This site posed a mixed chemical problem. Charged side chains projected from its helices, next to nonpolar patches and an exposed strand. A binder had to cover the nonpolar surface while compensating any charge it took out of water.

The target was a hydrogenase maturation protease from Alphaproteobacteria, possibly just one domain of it: MLLIGYGNPGRGDDGLGPAFSETMAAKGLPSWEIDTDYQLVAEHAFDVSQHDLVVFADAEIGASVPYSFREIKPGAQEVLGSHSLVPETVLALCQTLYGAEPRAYVLGISGKDFGEVKEGLSAEAQANLAEAEGFFLDWAGKLSACTA

The starting binder was an antibody Fv: VH: EVKLHQSGAELVNPGASVKISCKAPGYPYVPFDIEWVKQRPGHGLEWIGEIDIDSGETNYNEKFKDKATFTADTSSNTAYMQLSSLTSDDSAVYYCAKSSIRYWGQGTTVTVSS VL: DIELTQSPSSMYASLGERVTITCKASQDINGYLNWFQQKPGKSPKTLIYHADYLMDGVPSRFSGSGSGQDYSLIISSLEFEDMGIYYCLQTDSYPWTFGGGTKLELK

Co-folded model of the target and the binder:
Amino acid sequence: MLLIGYGNPGRGDDGLGPAFSETMAAKGLPSWEIDTDYQLVAEHAFDVSQHDLVVFADAEIGASVPYSFREIKPGAQEVLGSHSLVPETVLALCQTLYGAEPRAYVLGISGKDFGEVKEGLSAEAQANLAEAEGFFLDWAGKLSACTA
Amino acid sequence: EVKLHQSGAELVNPGASVKISCKAPGYPYVPFDIEWVKQRPGHGLEWIGEIDIDSGETNYNEKFKDKATFTADTSSNTAYMQLSSLTSDDSAVYYCAKSSIRYWGQGTTVTVSS
Amino acid sequence: DIELTQSPSSMYASLGERVTITCKASQDINGYLNWFQQKPGKSPKTLIYHADYLMDGVPSRFSGSGSGQDYSLIISSLEFEDMGIYYCLQTDSYPWTFGGGTKLELK
């Protein structure tokens, strides 16, 4: 299984994805490969193709919930004038280039403070991160029990 | 600050059934399970099983498979546990819990009259 | 089924004392261990999850440690409000199972 946390740690709450993936790497989860990056790029499609299941974790601008977790499918979403890929596009490249169809999920962690020149997470983002970490640990544990 | 609210205490006759409700806070795109736990003096705590609120998928402890039935109402974020064919051994406090038993309800006391 | 053995089953301790409660699993549970406290007549309150994560709002004098089969709950400086029964719970393997509890009483 693959976890990719992505975002910019130097831009406040946009560091939520990297913070999440770094914490999970420190826990030493069996059967999980964990990557931390600034953004999704086409090269991620190869790494994704090598796994049966992938989770993309990033910051989400949303005020109502600590995090969201949803299954996604390959999408033909082209963002004109953008060099950042979305998880659905990485999956589409994975299928087109490597013929692989892993199960994929997005874990969106709520943040509010993306504009400050400030390292680290806001207090609200830290609370949301802790909730998302608890969820992921629970979900990953049940996933292993179910596949046994 | 997560609060689970359970239905009130029940006094029931042997052989009857009882249905306990558990209302939990829920949000769109935030998946969660509701777990059920039995507590009796002298028998400790026992995990009865769990239900995924959104899908209705259940997982029962084999010990309780013929005793408990879980259902859920996704629109109200309410889980239900029905206990059937009640005996004195079913007299206990029943808890619902959330997020792999990190948040607990207030408990529902079930007393089966002798 | 995974058996959890708590030690001690009961204890007396003084205010300000460092208290350690242990939970031993019959097999490796990969850090999937919760600690919770139950006060008389009250519902349980989870303190620690996944061995060493402190629940929000739980005082920093509580901590958890351990891996594999051996886990500990530590209260660095005991306070009056810490009286109650402490339980461990494993969530690694179905069915989930609880320890027998540790009753903590103040001298």
């Amino acid at each position: 299984m693959l976890l990719i946390g992505y975002g910019n740690p130097g831009r406040g709450d946009d560091g939520l994805g990297p913070a999440f993936s770094e914490t999970m790497a420190a826990k030493g989860l069996p059967s999980w490969e964990i990557d931390t990056d600034y953004q999704l790029v086409a090269e991620h499609a190869f790494d994704v193709s090598q796994h049966d299941l992938v989770v993309f974790a990033d910051a989400e601008i949303g005020a109502s919930v600590p995090y969201s977790f949803r299954e996604i499918k390959p999408g033909a979403q082209e963002v004109l004038g953008s060099h950042s890929l979305v998880p659905e596009t990485v999956l589409a490249l994975c299928q087109t280039l490597y013929g692989a169809e892993p199960r994929a999920y997005v874990l969106g962690i709520s943040g509010k403070d993306f504009g400050e020149v400030k390292e680290g997470l806001s207090a609200e983002a830290q609370a949301n991160l802790a909730e998302a970490e608890g969820f992921f640990l629970d979900w990953a544990g049940k996933l292993s029990a179910c596949t046994a | 600050e997560v609060k689970l609210h359970q239905s009130g205490a029940e006094l029931v006759n042997p052989g009857a059934s009882v249905k306990i409700s558990c209302k939990a806070p829920g949000y769109p795109y935030v998946p969660f399970d509701i777990e059920w736990v039995k507590q009796r003096p002298g028998h400790g705590l026992e995990w009865i099983g769990e239900i995924d609120i959104d899908s209705g998928e259940t997982n029962y402890n084999e010990k309780f498979k013929d005793k408990a039935t879980f259902t859920a109402d996704t629109s109200s974020n309410t889980a239900y546990m029905q206990l059937s064919s009640l005996t004195s051994d079913d007299s206990a406090v029943y808890y619902c819990a959330k997020s792999s038993i990190r948040y607990w309800g207030q408990g529902t006391t079930v007393t089966v009259s002798s | 089924d995974i058996e959890l053995t708590q030690s001690p089953s009961s204890m007396y301790a003084s205010l300000g004392e460092r208290v350690t409660i242990t939970c031993k699993a019959s097999q490796d549970i990969n850090g999937y261990l919760n600690w919770f406290q139950q006060k008389p007549g009250k519902s349980p309150k989870t303190l620690i999850y996944h061995a060493d994560y402190l629940m929000d709002g739980v005082p920093s004098r509580f901590s958890g440690s351990g891996s594999g089969q051996d886990y500990s709950l530590i209260i660095s400086s005991l306070e009056f409000e810490d009286m109650g029964i402490y339980y461990c719970l494993q969530t690694d393997s179905y069915p989930w199972t609880f320890g027998g509890g540790t009753k903590l009483e103040l001298k």

All structures and binding outcomes here came from prediction, and none was measured. Numbering is sequential along each chain. Binder residues are marked VH or VL, and unmarked residues belong to the target. Each variant was compared with its parent, the best design up to that point.

## Variant 1: VH 27 and 102

In VH p.Tyr27Phe/p.Arg102His, the outgoing tyrosine had rested on Val65, while the arginine had covered Gly134 and formed a salt bridge with Asp138. The predicted effect was reduced binding, and the parent stayed. No reliable pose emerged. Shorter and mostly neutral, histidine would be a poor partner for Asp138, although the paired swaps left the cause uncertain.

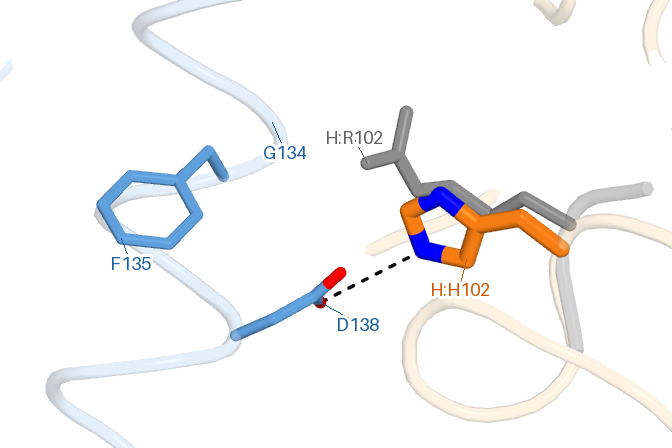
VH p.Arg102His near Gly134, Phe135 and Asp138, with the old side chain gray, the new one orange and target residues blue. Here and below, any dashes link polar atoms that lie close in one sampled model; the text follows the consensus of the predictions, so the two can differ.

## Variant 2: VL 30

VL p.Asn30Ser replaced a CDR-L1 asparagine that had no consistent target contact. Predicted recognition was about equal to the parent's, and the swap was not kept. Serine settled against the target's Pro30, apparently a contact of little value.

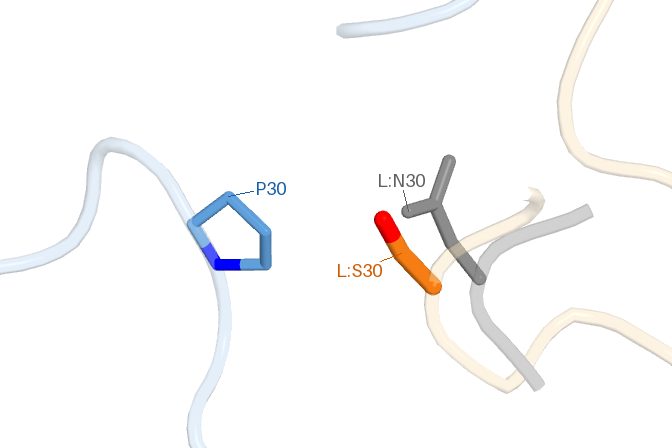
VL p.Asn30Ser beside the target's Pro30.

## Variant 3: VL 94

VL p.Tyr94Phe removed the hydroxyl from a CDR-L3 ring lying against Ala145. The model left the interface about as strong as before, so tyrosine stayed. Phenylalanine touched Ala145 and Cys146, and VH Asp33 gained packing against Lys142. The hydroxyl seemed dispensable.

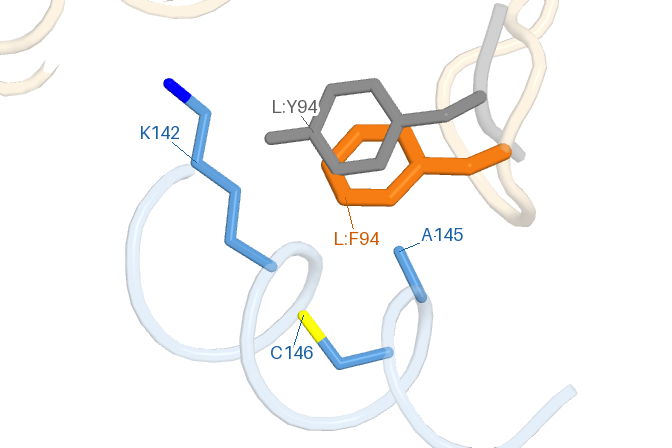
VL p.Tyr94Phe near Lys142, Ala145 and Cys146.

## Variant 4: VH 30 and 31

VH p.Val30Asp/p.Pro31Phe altered CDR-H1, where valine had met Tyr67 and proline had met Phe69 and Phe135. Predicted binding was essentially unaffected, and neither swap was adopted. Aspartate only grazed Phe69, phenylalanine lay against Phe69 and Trp139, and VH Tyr29 lost its backbone hydrogen bond to Phe69. The new aromatic packing may have offset the losses.

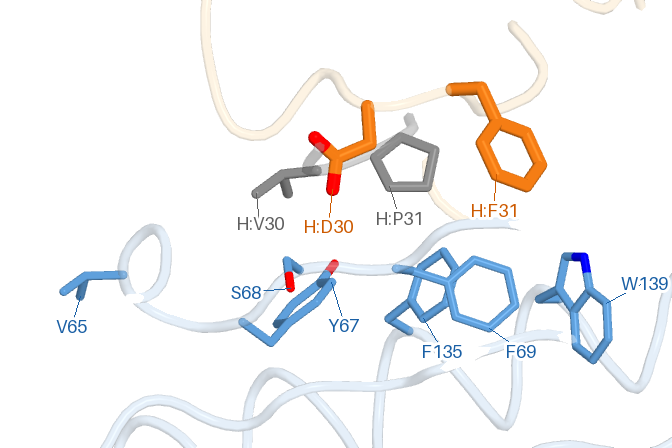
VH p.Val30Asp/p.Pro31Phe near Tyr67, Phe69, Phe135 and Trp139.

## Variant 5: VL 94

VL p.Tyr94Leu exchanged the ring on Ala145 for a branched aliphatic group. The prediction was reduced binding, and the swap was dropped. Leucine made no lasting contact. Since phenylalanine had been tolerated, the position probably needed a ring's reach and flat face.

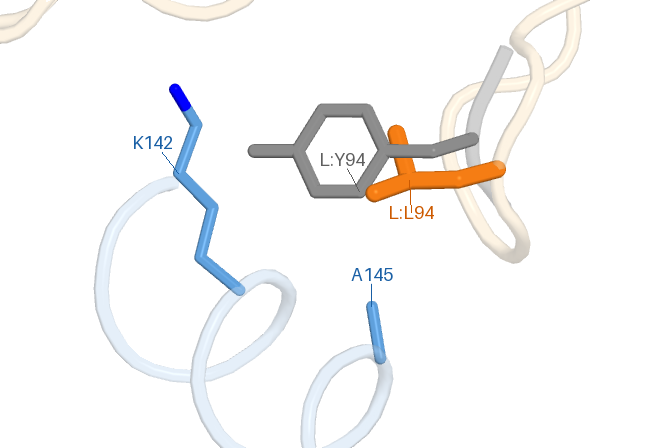
VL p.Tyr94Leu near Lys142 and Ala145.

## Variant 6: VH 31

VH p.Pro31Val replaced the proline nestled against Phe69 and Phe135. Modelled recognition was poorer, and proline stayed. With no dependable pose, contacts could not explain this. Perhaps valine offered neither proline's backbone constraint nor the broad packing surface of the phenylalanine in variant 4.

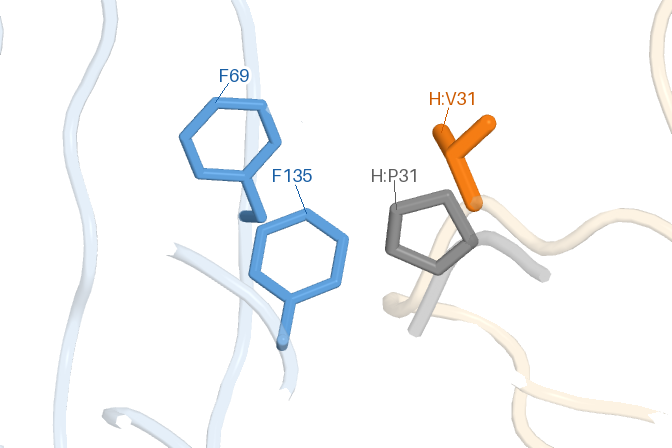
VH p.Pro31Val near Phe69 and Phe135.

## Variant 7: VL 53 and 92

VL p.Tyr53Phe/p.Asp92Phe changed a tyrosine lying across Lys27, Glu133 and Leu137, and an aspartate that just brushed Ala145. The model indicated a stronger interface, and this became the parent. VL Phe53 kept those neighbors and added Thr23, while VL Phe92 remained marginal. Lost were the VH Glu35 salt bridge to Lys142 and the packing of VL Tyr32 on Leu137 and VL Tyr94 on Ala145. Shedding polar groups may have eased burial, but the contacts gave no clear explanation, and neither swap was isolated.

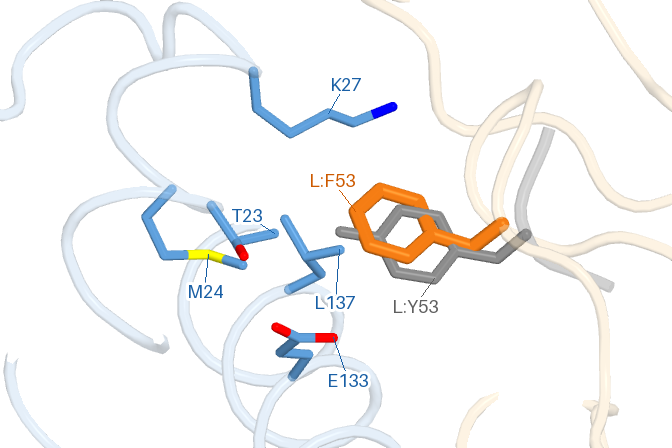
VL p.Tyr53Phe near Thr23, Lys27, Glu133 and Leu137.

## Variant 8: VH 27 and VL 32

VH p.Tyr27Leu/VL p.Tyr32Pro removed one tyrosine from Val65 and Pro66, and another that had covered Gly141 and hydrogen-bonded to the backbone of Leu137 and Gly141. Predicted binding was about unchanged, so the parent remained. Leucine met Pro66 and Tyr67, whereas proline lost touch with the target. Elsewhere, the VH Glu35 salt bridge returned and VH Tyr29 left the strand, among other shifts. Gains and losses may have cancelled.

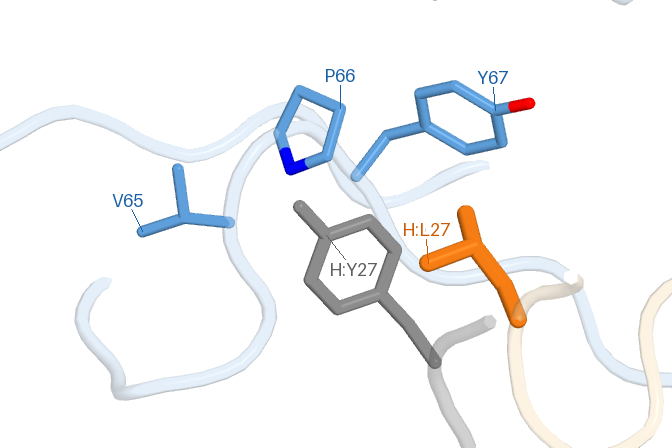
VH p.Tyr27Leu near Val65, Pro66 and Tyr67.

## Variant 9: VL 50 and 96

In VL p.His50Ser/p.Trp96Asp, the original histidine had hydrogen-bonded to Lys27 and packed against it and Leu137, while tryptophan had flanked Lys142. The prediction was sharply reduced binding, and both swaps were discarded. No trustworthy pose was found. Lysine has a long hydrocarbon stem, and replacing the rings beside these lysines with small polar groups plausibly cost packing, though either swap could have been responsible.

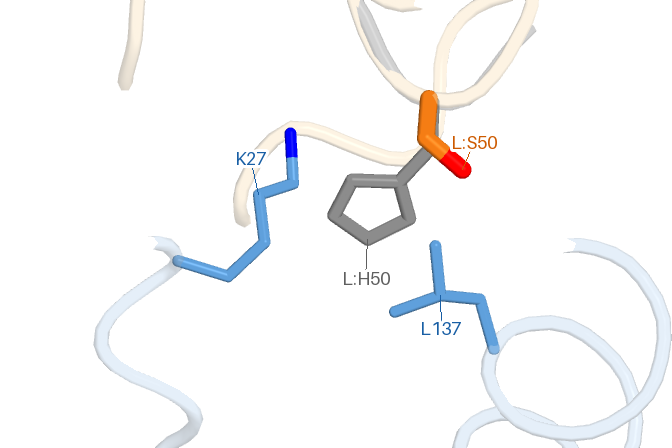
VL p.His50Ser laid onto the parent's pose, near Lys27 and Leu137.

## Variant 10: VH 29 and VL 30

VH p.Tyr29Gly/VL p.Asn30Ser replaced a tyrosine that touched Ser68 and made a backbone hydrogen bond with Phe69, and an asparagine that by now touched Pro30. Predicted recognition improved, and both swaps were carried forward. Glycine hardly reached Phe69, and serine stayed on Pro30. VH Glu35 regained Lys142 and VL Tyr94 regained Ala145, while VH Tyr103 lost its hydrogen bond to Glu131. Serine alone had been neutral in an earlier parent, hinting, without proof, that glycine let CDR-H1 settle more favorably.

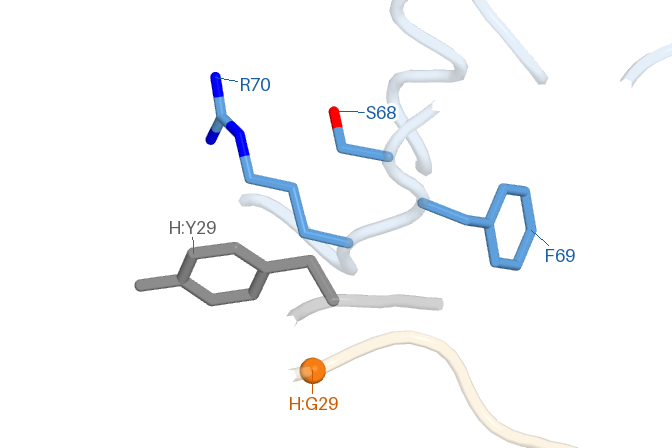
VH p.Tyr29Gly near Ser68, Phe69 and Arg70.

## Variant 11: VH 27

VH p.Tyr27Leu, this time alone, replaced a ring spanning Val65, Pro66 and Tyr67. The model showed a stronger interface, giving a new parent. Leucine kept Pro66 and Tyr67 but gave up Val65, so a compact nonpolar group probably fitted better. In variant 8, the accompanying proline or the different parent may have masked this benefit.

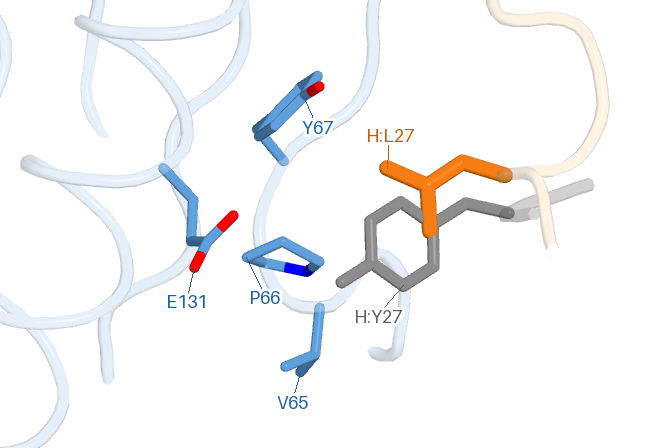
VH p.Tyr27Leu near Val65, Pro66, Tyr67 and Glu131.

## Variant 12: VH 50 and VL 50

VH p.Glu50Gln/VL p.His50Tyr changed a glutamate salt-bridged to Lys142 and the histidine that hydrogen-bonded to Lys27 and leaned on Leu137. Binding was predicted to be worse, and the parent stood. Glutamine scarcely touched Lys142. Tyrosine packed against Lys27, Leu29 and Leu137 but made no hydrogen bond. The added packing apparently could not repay the lost polar interactions, whichever mattered more.

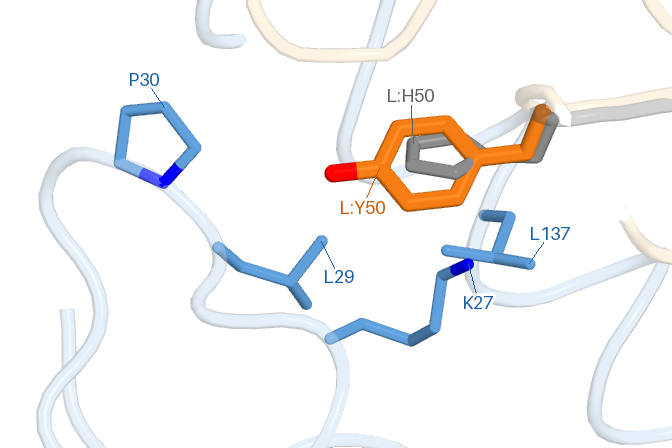
VL p.His50Tyr near Lys27, Leu29, Pro30 and Leu137.

## Variant 13: VL 32 and 53

VL p.Tyr32Phe/p.Phe53Ile altered a tyrosine that now only packed on Gly141, and a phenylalanine spread over Thr23, Lys27, Glu133 and Leu137. The prediction was enhanced binding, and this became the parent. VL Phe32 kept Gly141 and added Leu29, while isoleucine merely skimmed Lys27 and Leu137. Removing a hydroxyl that no longer bonded to the target could have suited this nonpolar patch, but the credit could not be divided.

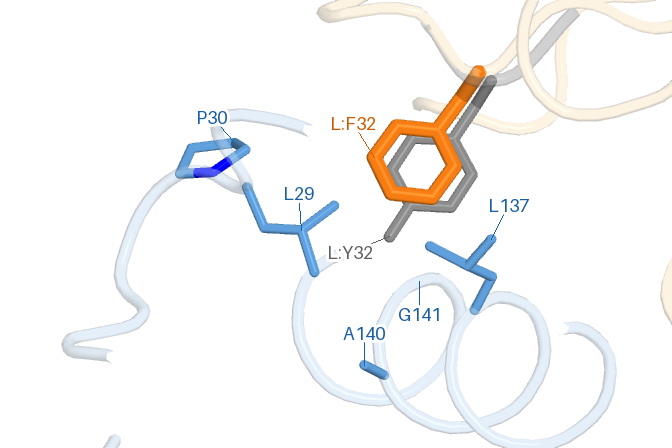
VL p.Tyr32Phe near Leu29, Pro30, Leu137 and Gly141.

## Variant 14: VH 100

VH p.Ser100Ile enlarged a CDR-H3 residue sitting against Asp138. Predicted recognition was poorer, so serine stayed. Isoleucine touched Asp138 and Lys142, and VL Trp96 gained Ala145, but VH Asp33 lost its packing on Lys142. Nonpolar bulk probably crowded these charges and shielded them from water.

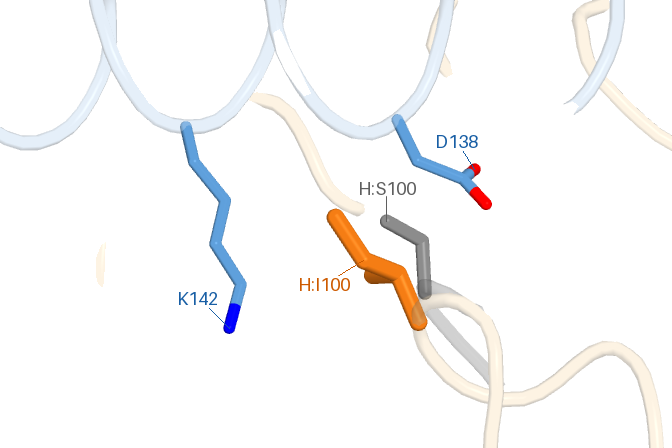
VH p.Ser100Ile near Asp138 and Lys142.

## Variant 15: VH 100 and VL 53

VH p.Ser100His/VL p.Ile53Gln replaced the serine on Asp138 and the isoleucine lightly touching Lys27 and Leu137. The modelled interface was much weaker, and neither swap was kept. No credible pose remained. Crowding at VH 100 would agree with variant 14, although glutamine might also have contributed.

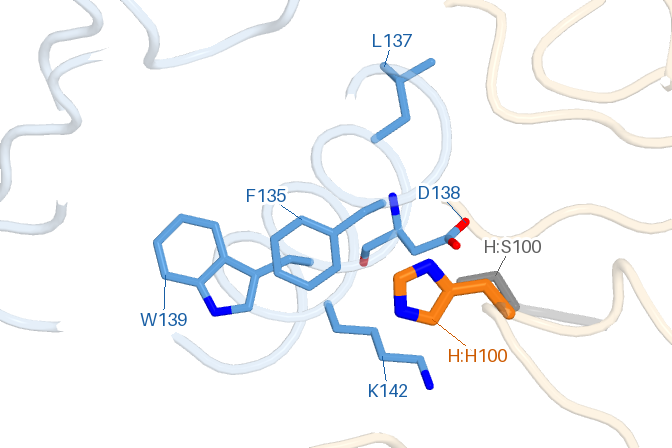
VH p.Ser100His laid onto the parent's pose, near Asp138, Trp139 and Lys142.

## Variant 16: VH 35 and VL 94

VH p.Glu35Tyr/VL p.Tyr94Arg removed a salt bridge to Lys142 and the ring on Ala145. Predicted binding was worse, and the parent was retained. The new tyrosine hydrogen-bonded to Lys142, but arginine only grazed Ala145 and Cys146. VH Glu50 and VL Trp96 also lost their hold on Lys142, suggesting that the pair had disrupted the whole pocket around it.

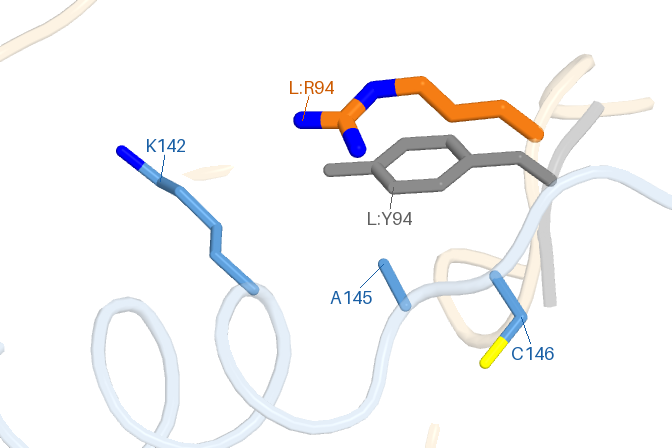
VL p.Tyr94Arg near Lys142, Ala145 and Cys146.

## The resulting design

Variant 13 was the best overall, with a confidently modelled interface and predicted binding far better than the start's. It carried VH p.Tyr27Leu/p.Tyr29Gly and VL p.Asn30Ser/p.Tyr32Phe/p.Tyr53Ile/p.Asp92Phe.

Its sequences were: VH: EVKLHQSGAELVNPGASVKISCKAPGLPGVPFDIEWVKQRPGHGLEWIGEIDIDSGETNYNEKFKDKATFTADTSSNTAYMQLSSLTSDDSAVYYCAKSSIRYWGQGTTVTVSS VL: DIELTQSPSSMYASLGERVTITCKASQDISGFLNWFQQKPGKSPKTLIYHADILMDGVPSRFSGSGSGQDYSLIISSLEFEDMGIYYCLQTFSYPWTFGGGTKLELK

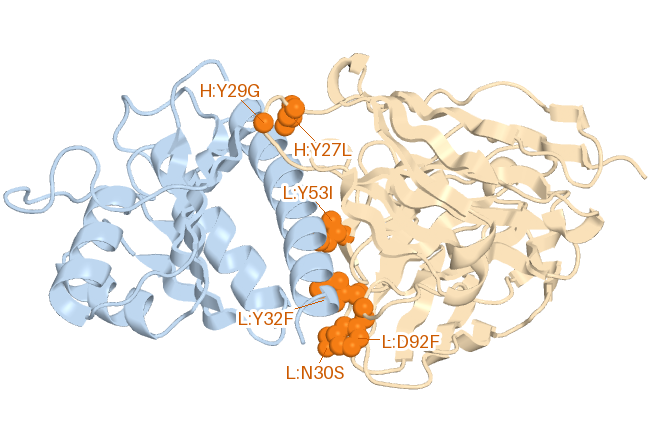
The final complex, with the target pale blue, the binder pale orange and side chains that differ from the start as orange spheres.

## What this target wanted

The predictions favored keeping a charged core. VH Asp33, Glu35 and Glu50 paired with Lys142, which VL Trp96 flanked. VH Arg102 paired with Asp138, and VL His50 and Asp52 held Lys27. Swaps in this core always accompanied a predicted loss, though none was tested alone.

Around the core, the predictions favored well-fitted nonpolar groups: VH Leu27 on Pro66 and Tyr67, VH Pro31 on Phe69 and Trp139, and an aromatic ring at VL 94 on Ala145. Phenylalanine at VL 32 and 92, isoleucine at VL 53, glycine at VH 29 and serine at VL 30 were supported only as members of pairs.

The predictions argued against bulk in place of VH Ser100, valine at VH 31, leucine at VL 94, and trading away the lysines' polar partners or flanking rings. Additional contact alone was no assurance of better predicted binding.